The nanobody covers a surface of an HTH luxR-type domain-containing protein from the PVC group that is part helix and part loop. The helices offer leucines mixed with polar and charged side chains, with a pair of arginines to one side, while an acidic loop near the N-terminus exposes its backbone for hydrogen bonding.

Target sequence: MKQRVLLQVGESSDGEVPPDLTLLSNRELEVFQLIGRGRQTREIADSLNLSVKTIETYRGNIKAKLKLDTSTDLICRAVRWAVEQGLQ

Starting nanobody: EVQLVESGGGLVQAGESLRLSCAASGSISSALQIGWYRQPPGKQREGVAAIDLGGDLIYAESVKGRFAISKANAKNTVYLQMNSLRPEDTAVYYCKVIYRRNIYWGQGTQVTVSS

This is the structural model for those sequences.
Amino acid sequence: MKQRVLLQVGESSDGEVPPDLTLLSNRELEVFQLIGRGRQTREIADSLNLSVKTIETYRGNIKAKLKLDTSTDLICRAVRWAVEQGLQ
Amino acid sequence: EVQLVESGGGLVQAGESLRLSCAASGSISSALQIGWYRQPPGKQREGVAAIDLGGDLIYAESVKGRFAISKANAKNTVYLQMNSLRPEDTAVYYCKVIYRRNIYWGQGTQVTVSS
């Protein structure tokens, strides 16, 4: 009974992803999306046909670009993006 | 630029089925998300179903078991099979694609379910 209609924030027309996410490269944004879906690093590596080491590098780059300190902060921001898409 | 064109909407009776299509002008195989949203009369647009980059299928609770989203990458098309339709499913249905850092919407197709 934990279903909730997503609160809509800033996504009702053509445009770009939120301003902070525009700092990410295309590949970094792909990794970020999958983190927000709860995928583990190995699952992300398999999905993108990349090594685990490569995914860990992308995670580090994303944290740096978004000024996030911890893996928990990264996951929280990625989940917020998923919620903003209106389907969590 | 990706252009999206929805089709398949119409007027149906409660309990009937419809299949919506969304044709994309470019490849959708690497989209971050492809989904269907709807806007009921006088209400905010709400998510219905989506396929994320990893292939996970996501459904709003109100449509689980009745609707099925799928895609045909070779045809650059995403589908929404809507079964057991109810009057509360009445809405304009929009296709949405997130490709790279851009978000694209279709113009919408009307679905009306009469009792």

At the start, L32 of CDR1 lies against target L29, E30 and Q33. In CDR2, D52 and D56 form salt bridges with target R37 and R39, respectively. CDR3 runs along the acidic loop, pairing its backbone with target G15 and V17, while binder Q33 and framework Y37 hold target Q85. Numbering is sequential along each chain and follows no antibody scheme.

All structures here are computed, as is every verdict on whether a change strengthens, weakens or maintains binding. Each design is built on and compared with the reference, the best design so far.

## Design 1: Q33D and L53F

Q33D in CDR1 with L53F in CDR2 is strongly disfavored by the calculation. Binder position 33 gives up its hydrogen bond to target Q85 and turns to target Q33 and R37. The pose shifts, and binder D52 switches from target R37 to R39. The phenylalanine keeps target E30 but exchanges L34 for L48. Competition between the two aspartates for one arginine may contribute, though the larger ring could also be responsible.

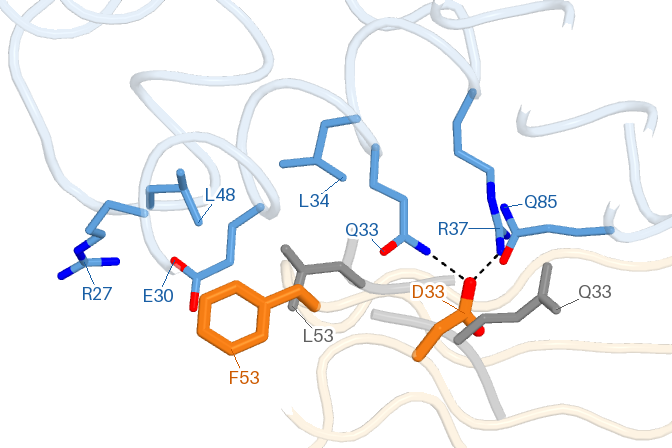
Q33D and L53F near target E30, Q33, R37 and Q85, with old side chains in gray, new ones in orange and target residues in blue. These views use one predicted model apiece and draw its polar contacts as dashes; the text goes by what most predictions agree on, which may be fewer bonds.

## Design 2: L32N, G55Y and I98D

Combining L32N, G55Y and I98D, one in each CDR, is expected to reduce affinity greatly. In the reference, L32 rests on the target helix, I98 meets target W81 and Q85, and G55 has no lasting contact. The variant cannot be placed reliably, so the cost of making two hydrophobic contacts polar is only a plausible explanation.

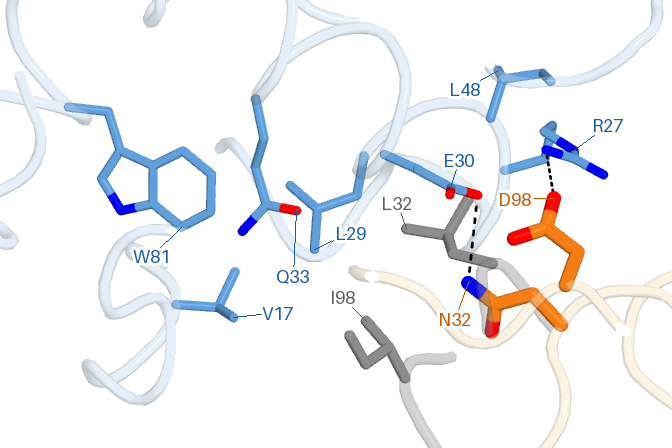
L32N and I98D, shown with target L29, E30, Q33 and W81.

## Design 3: L32F and D56K

With L32F and D56K, the nanobody is predicted to bind much more weakly. No dependable binding mode emerges. Lysine puts a positive charge where aspartate paired with target R39, and phenylalanine may be too bulky for the leucine's place.

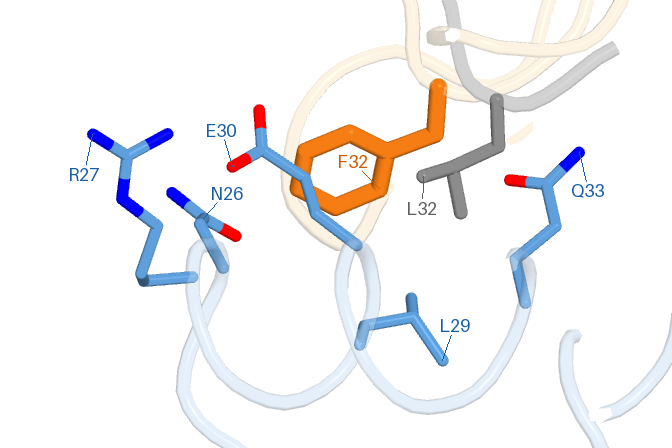
L32F beside target L29, E30 and Q33.

## Design 4: D52L

The single CDR2 change D52L is expected to enhance affinity. The salt bridge to target R37 gives way to packing against target Q33, which also gains a hydrogen bond from binder Q33. Binder L53 and I98 lose their contacts with target L34 and W81, respectively. A charge is costly to strip of water, and this site may simply suit a nonpolar group better. This design becomes the reference.

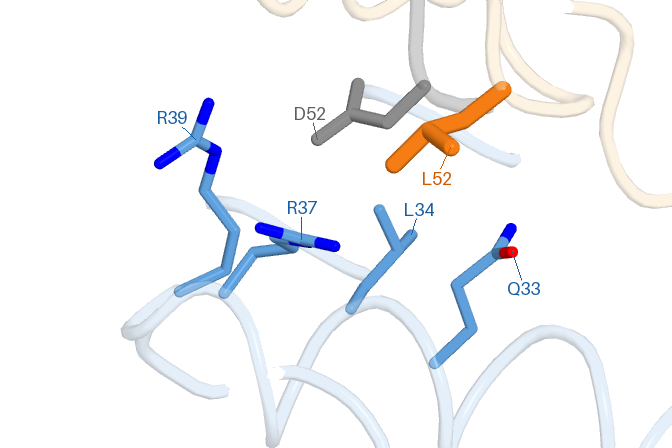
D52L among target Q33, L34, R37 and R39.

## Design 5: K96Y and Y104R

The CDR3 pair K96Y and Y104R is expected to hurt badly. K96 only grazes target Q85, as Y104 does target D14, and the variant has no trustworthy pose. Such light contacts do not explain the loss; these residues may instead support the shape of CDR3.

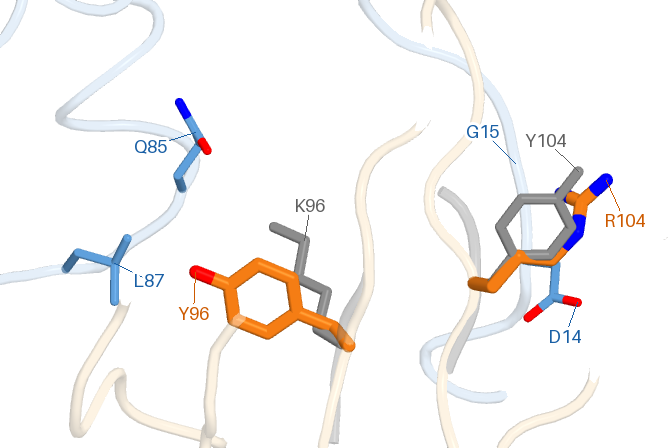
K96Y and Y104R laid onto the reference pose, near target D14, G15, Q85 and L87.

## Design 6: L32T

The calculation strongly disfavors L32T in CDR1. The leucine spans target L29, E30 and Q33, with its backbone hydrogen bonded to the last, whereas the threonine variant finds no settled position. A short, polar, beta-branched side chain probably cannot cover that patch. Here the leucine's importance shows without another change confusing it.

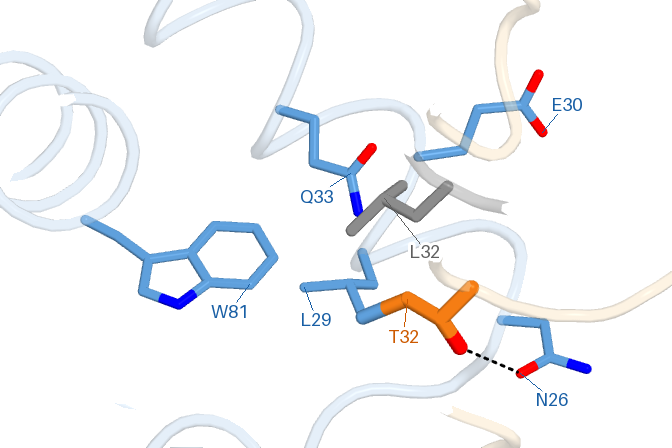
L32T with target N26, L29, E30, Q33 and W81.

## Design 7: L52S, R100K and N102M

L52S in CDR2, together with R100K and N102M in CDR3, is expected to reduce affinity. K100 settles against target N26 and M102 against target G15 and E16, all previously marginal contacts. Serine, however, loses the leucine's hold on target Q33, and the hydrogen bond between the two Q33 residues disappears, as does the backbone bond from binder G47 to target G86. These losses seem to outweigh the CDR3 gains.

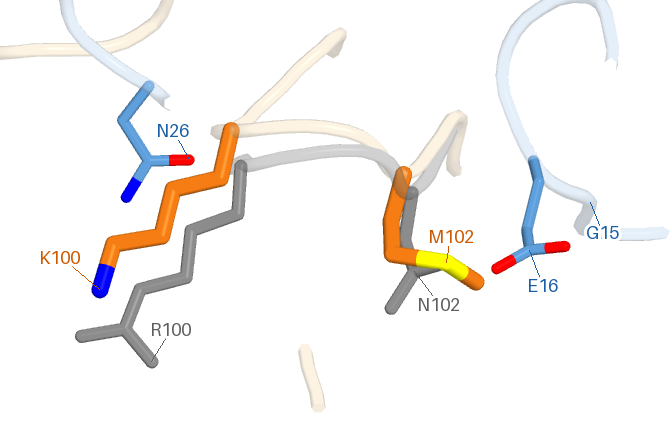
N102M and R100K alongside target G15, E16 and N26.

## Design 8: D56Y, I58V and R101E

A design carrying D56Y, I58V and R101E is predicted to bind far more weakly. Its placement is uncertain, but the reference shows what is at stake. D56 pairs with target R39, I58 leans on target R37, and R101 ties CDR3 to target V17, T22, L24 and N26. Glutamate cannot donate hydrogen bonds to backbone carbonyls as arginine can, although any of the changes could contribute.

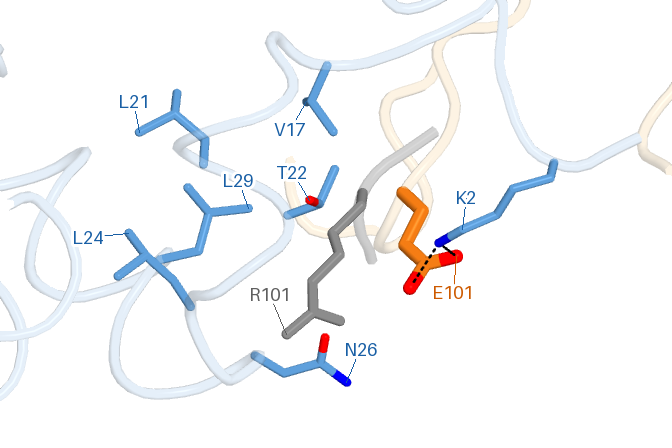
R101E amid target V17, T22, L24 and N26.

## Design 9: L53A and D56R

L53A with D56R, both in CDR2, is strongly disfavored by the calculation. No well-defined complex results. Alanine trims away a side chain that lay against target E30, and arginine replaces the acid facing target R39. Charge repulsion is a reasonable suspect, as in design 3, but neither design isolates it.

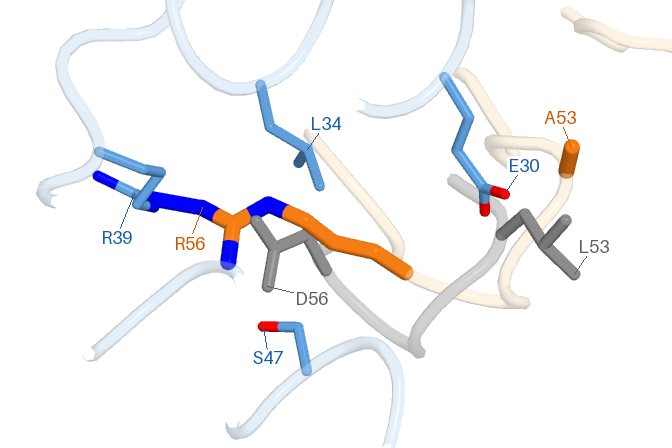
D56R and L53A with target E30, L34, R39 and S47.

## Design 10: G54E and I58Y

A large drop in affinity is expected from G54E and I58Y in CDR2. E54 reaches target S47, and the tyrosine keeps target R37 while adding L87 and the backbone of G86. CDR2 gains further contacts with target R37, but binder Y37 and A50 lose target L87, and binder G47 loses its bond to target G86. The ring may draw the target's tail away from the framework, at a cost the new contacts do not repay.

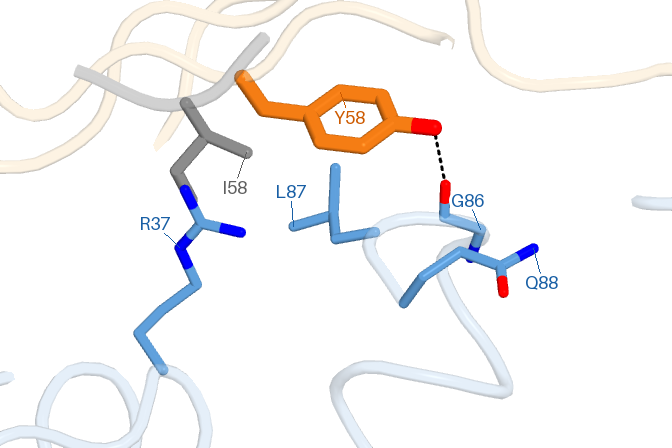
I58Y next to target R37, G86, L87 and Q88.

## Design 11: G54V and D56E

With G54V and D56E in CDR2, the nanobody is predicted to bind more tightly. Valine meets target L34, where glycine only skimmed target S47 and L48. The longer acid at 56 bridges both target R37 and R39, and binder L52 also gains R37, though binder L32 and R101 each lose a hydrogen bond. Added packing and extra reach are both plausible causes, and both changes pass into the new reference.

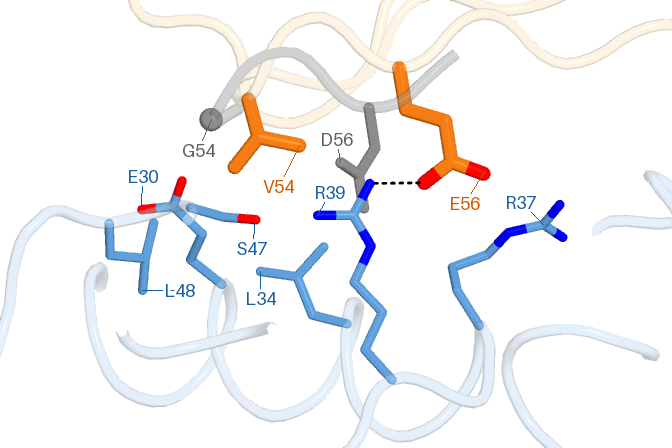
G54V and D56E with target L34, R37, R39, S47 and L48.

## Design 12: Q33S, L53S and R101K

Together, Q33S, L53S and R101K are expected to leave affinity about the same. S33 loses the hydrogen bonds to target Q33 and Q85, while S53 replaces packing on target E30 with a hydrogen bond. K101 preserves the arginine's contacts and adds a bond to target N26, and binder L32 and V54 pick up contacts too. Gains and losses may cancel, and the reference stays.

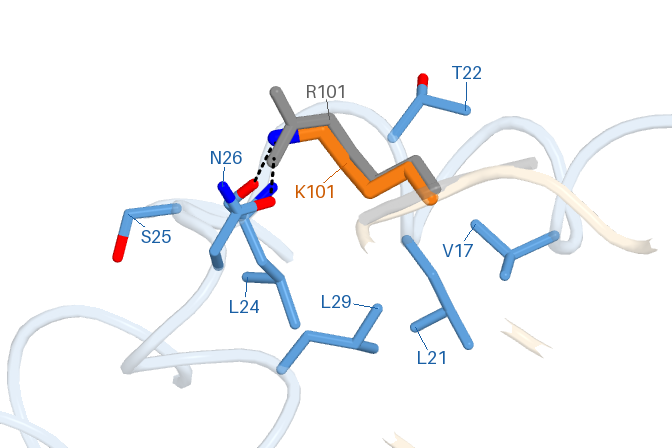
R101K near target V17, T22, L24 and N26.

## Design 13: Q33S

On its own, Q33S is expected to hurt severely. Serine is probably too short to link target Q33 and Q85 as glutamine does, and the variant cannot be positioned with confidence. Since design 12 tolerates the same serine, L53S, R101K or both apparently compensate there.

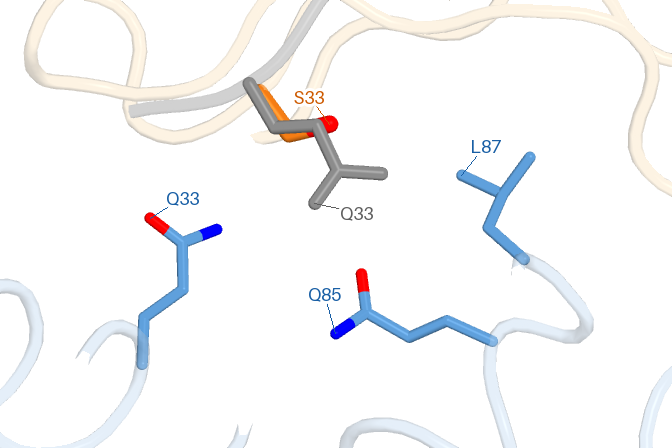
Q33S laid onto the reference pose, beside target Q33, Q85 and L87.

## Design 14: L32R, A50G and R101L

The calculation heavily disfavors the combination of L32R, A50G and R101L. With no reliable structure to inspect, the reasons are inferred: a charge enters the leucine's site on the target helix, glycine removes the methyl group touching target L87, and leucine at 101 has no side-chain donor for the backbone of target L24.

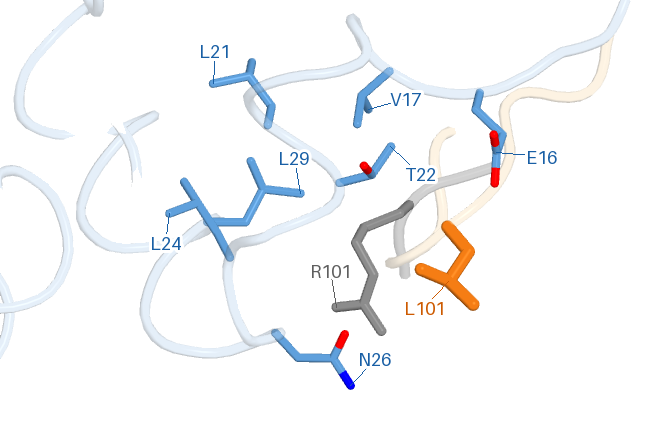
R101L laid onto the reference pose, with target V17, T22, L24 and N26.

## Design 15: I58D

I58D in CDR2 gives a design predicted to bind much more weakly. Aspartate forms a salt bridge with target R37 but gives up the isoleucine's packing on target R37 and L87, and contacts gained elsewhere do not rescue it. Binder E56 already pairs with that arginine in the reference, so another acid probably offers less than the nonpolar surface it removes.

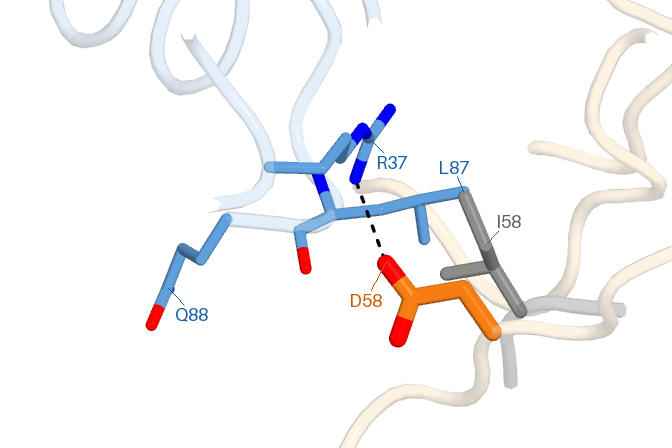
I58D with target R37, L87 and Q88.

## Design 16: Q33L, R101K and N102R

The calculation is roughly neutral toward Q33L, R101K and N102R. Leucine forfeits the hydrogen bonds to target Q33 and Q85, and binder R100 slips off target N26. Lysine retains the contacts at 101, while R102 lies along target G15 and E16 and forms a salt bridge with the latter. That gain may offset the losses, and none of these changes is adopted here.

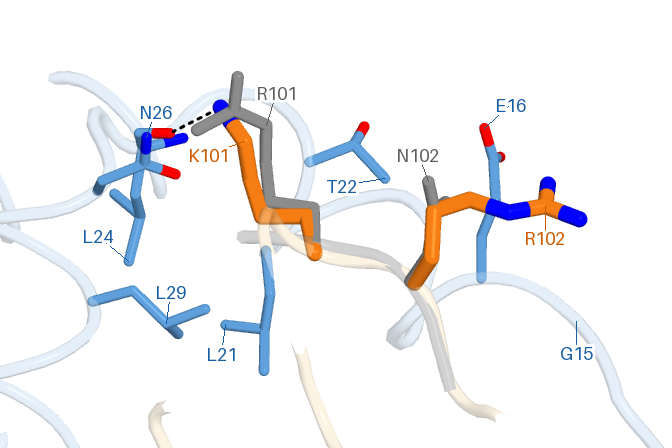
R101K and N102R along target G15, E16, T22, L24 and N26.

## Design 17: R100D, R101K and N102R

The CDR3 changes R100D, R101K and N102R are together expected to help. D100 hydrogen bonds to target N26, which the arginine only rested against. K101 also bonds to N26 and keeps its links to the backbone of target V17 and L24, though it no longer packs against V17. R102 merely brushes target G15 and E16 this time. The polar network around N26 is a likely explanation, but no change is isolated, and all three are kept.

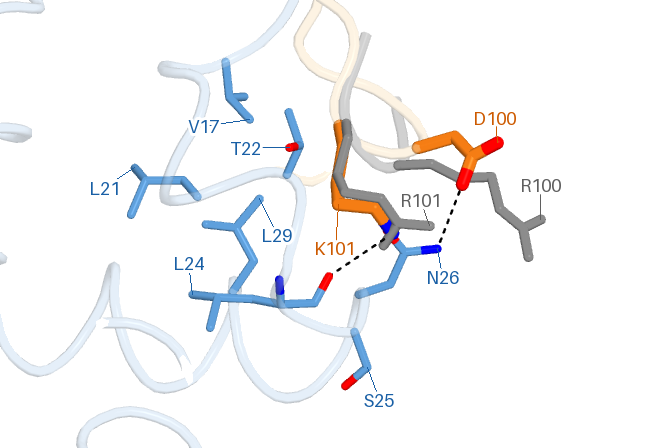
R101K and R100D around target V17, T22, L24 and N26.

## The resulting nanobody

Design 17 is the best overall, and is predicted to bind far more tightly than the start, with a confidently modelled interface. It carries D52L, G54V, D56E, R100D, R101K and N102R.

Final sequence: EVQLVESGGGLVQAGESLRLSCAASGSISSALQIGWYRQPPGKQREGVAAILLVGELIYAESVKGRFAISKANAKNTVYLQMNSLRPEDTAVYYCKVIYDKRIYWGQGTQVTVSS

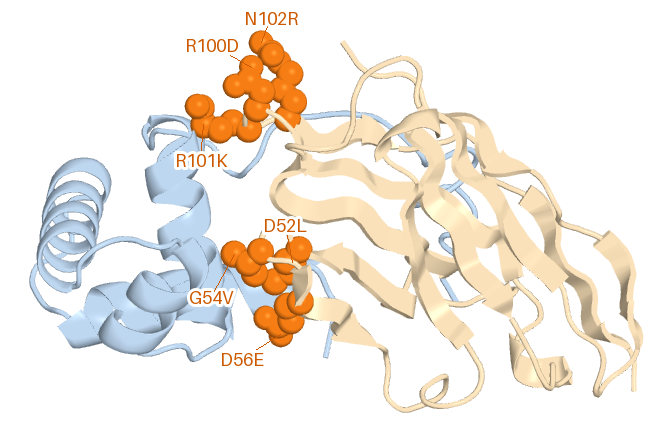
The whole final complex, with the target in pale blue, the binder in pale orange and side chains that differ from the start as orange spheres.

## What this target wants

On the target's helices, the predictions favor medium-sized aliphatic side chains. The clearest cases, each tested alone, are binder L32 over target L29, E30 and Q33, binder L52 against target Q33 and R37, and binder I58 against target R37. Binder V54 on target L34 fits the pattern, although it arrives together with E56. An acid appears preferred at 56, where glutamate reaches both target R37 and R39. Glutamine is the safest choice at binder 33, since replacements are tolerated only alongside other changes.

Along the target's loop, the favored design pairs the backbone of binder 101 and 103 with target V17 and G15, keeps a basic hydrogen-bond donor at 101, and offers target N26 an acceptor at 100. It also preserves the hold of binder Y37, G47 and A50 on target Q85 to L87.

The predictions argue against small polar residues at 32, and against aspartate at 52 or 58 even though it can pair with target R37. With less certainty, because these changes come in combinations, they also discourage a positive charge at 56, a bulky ring at 58, an acidic or nonpolar residue at 101, and replacing K96 and Y104 merely because they make little contact with the target.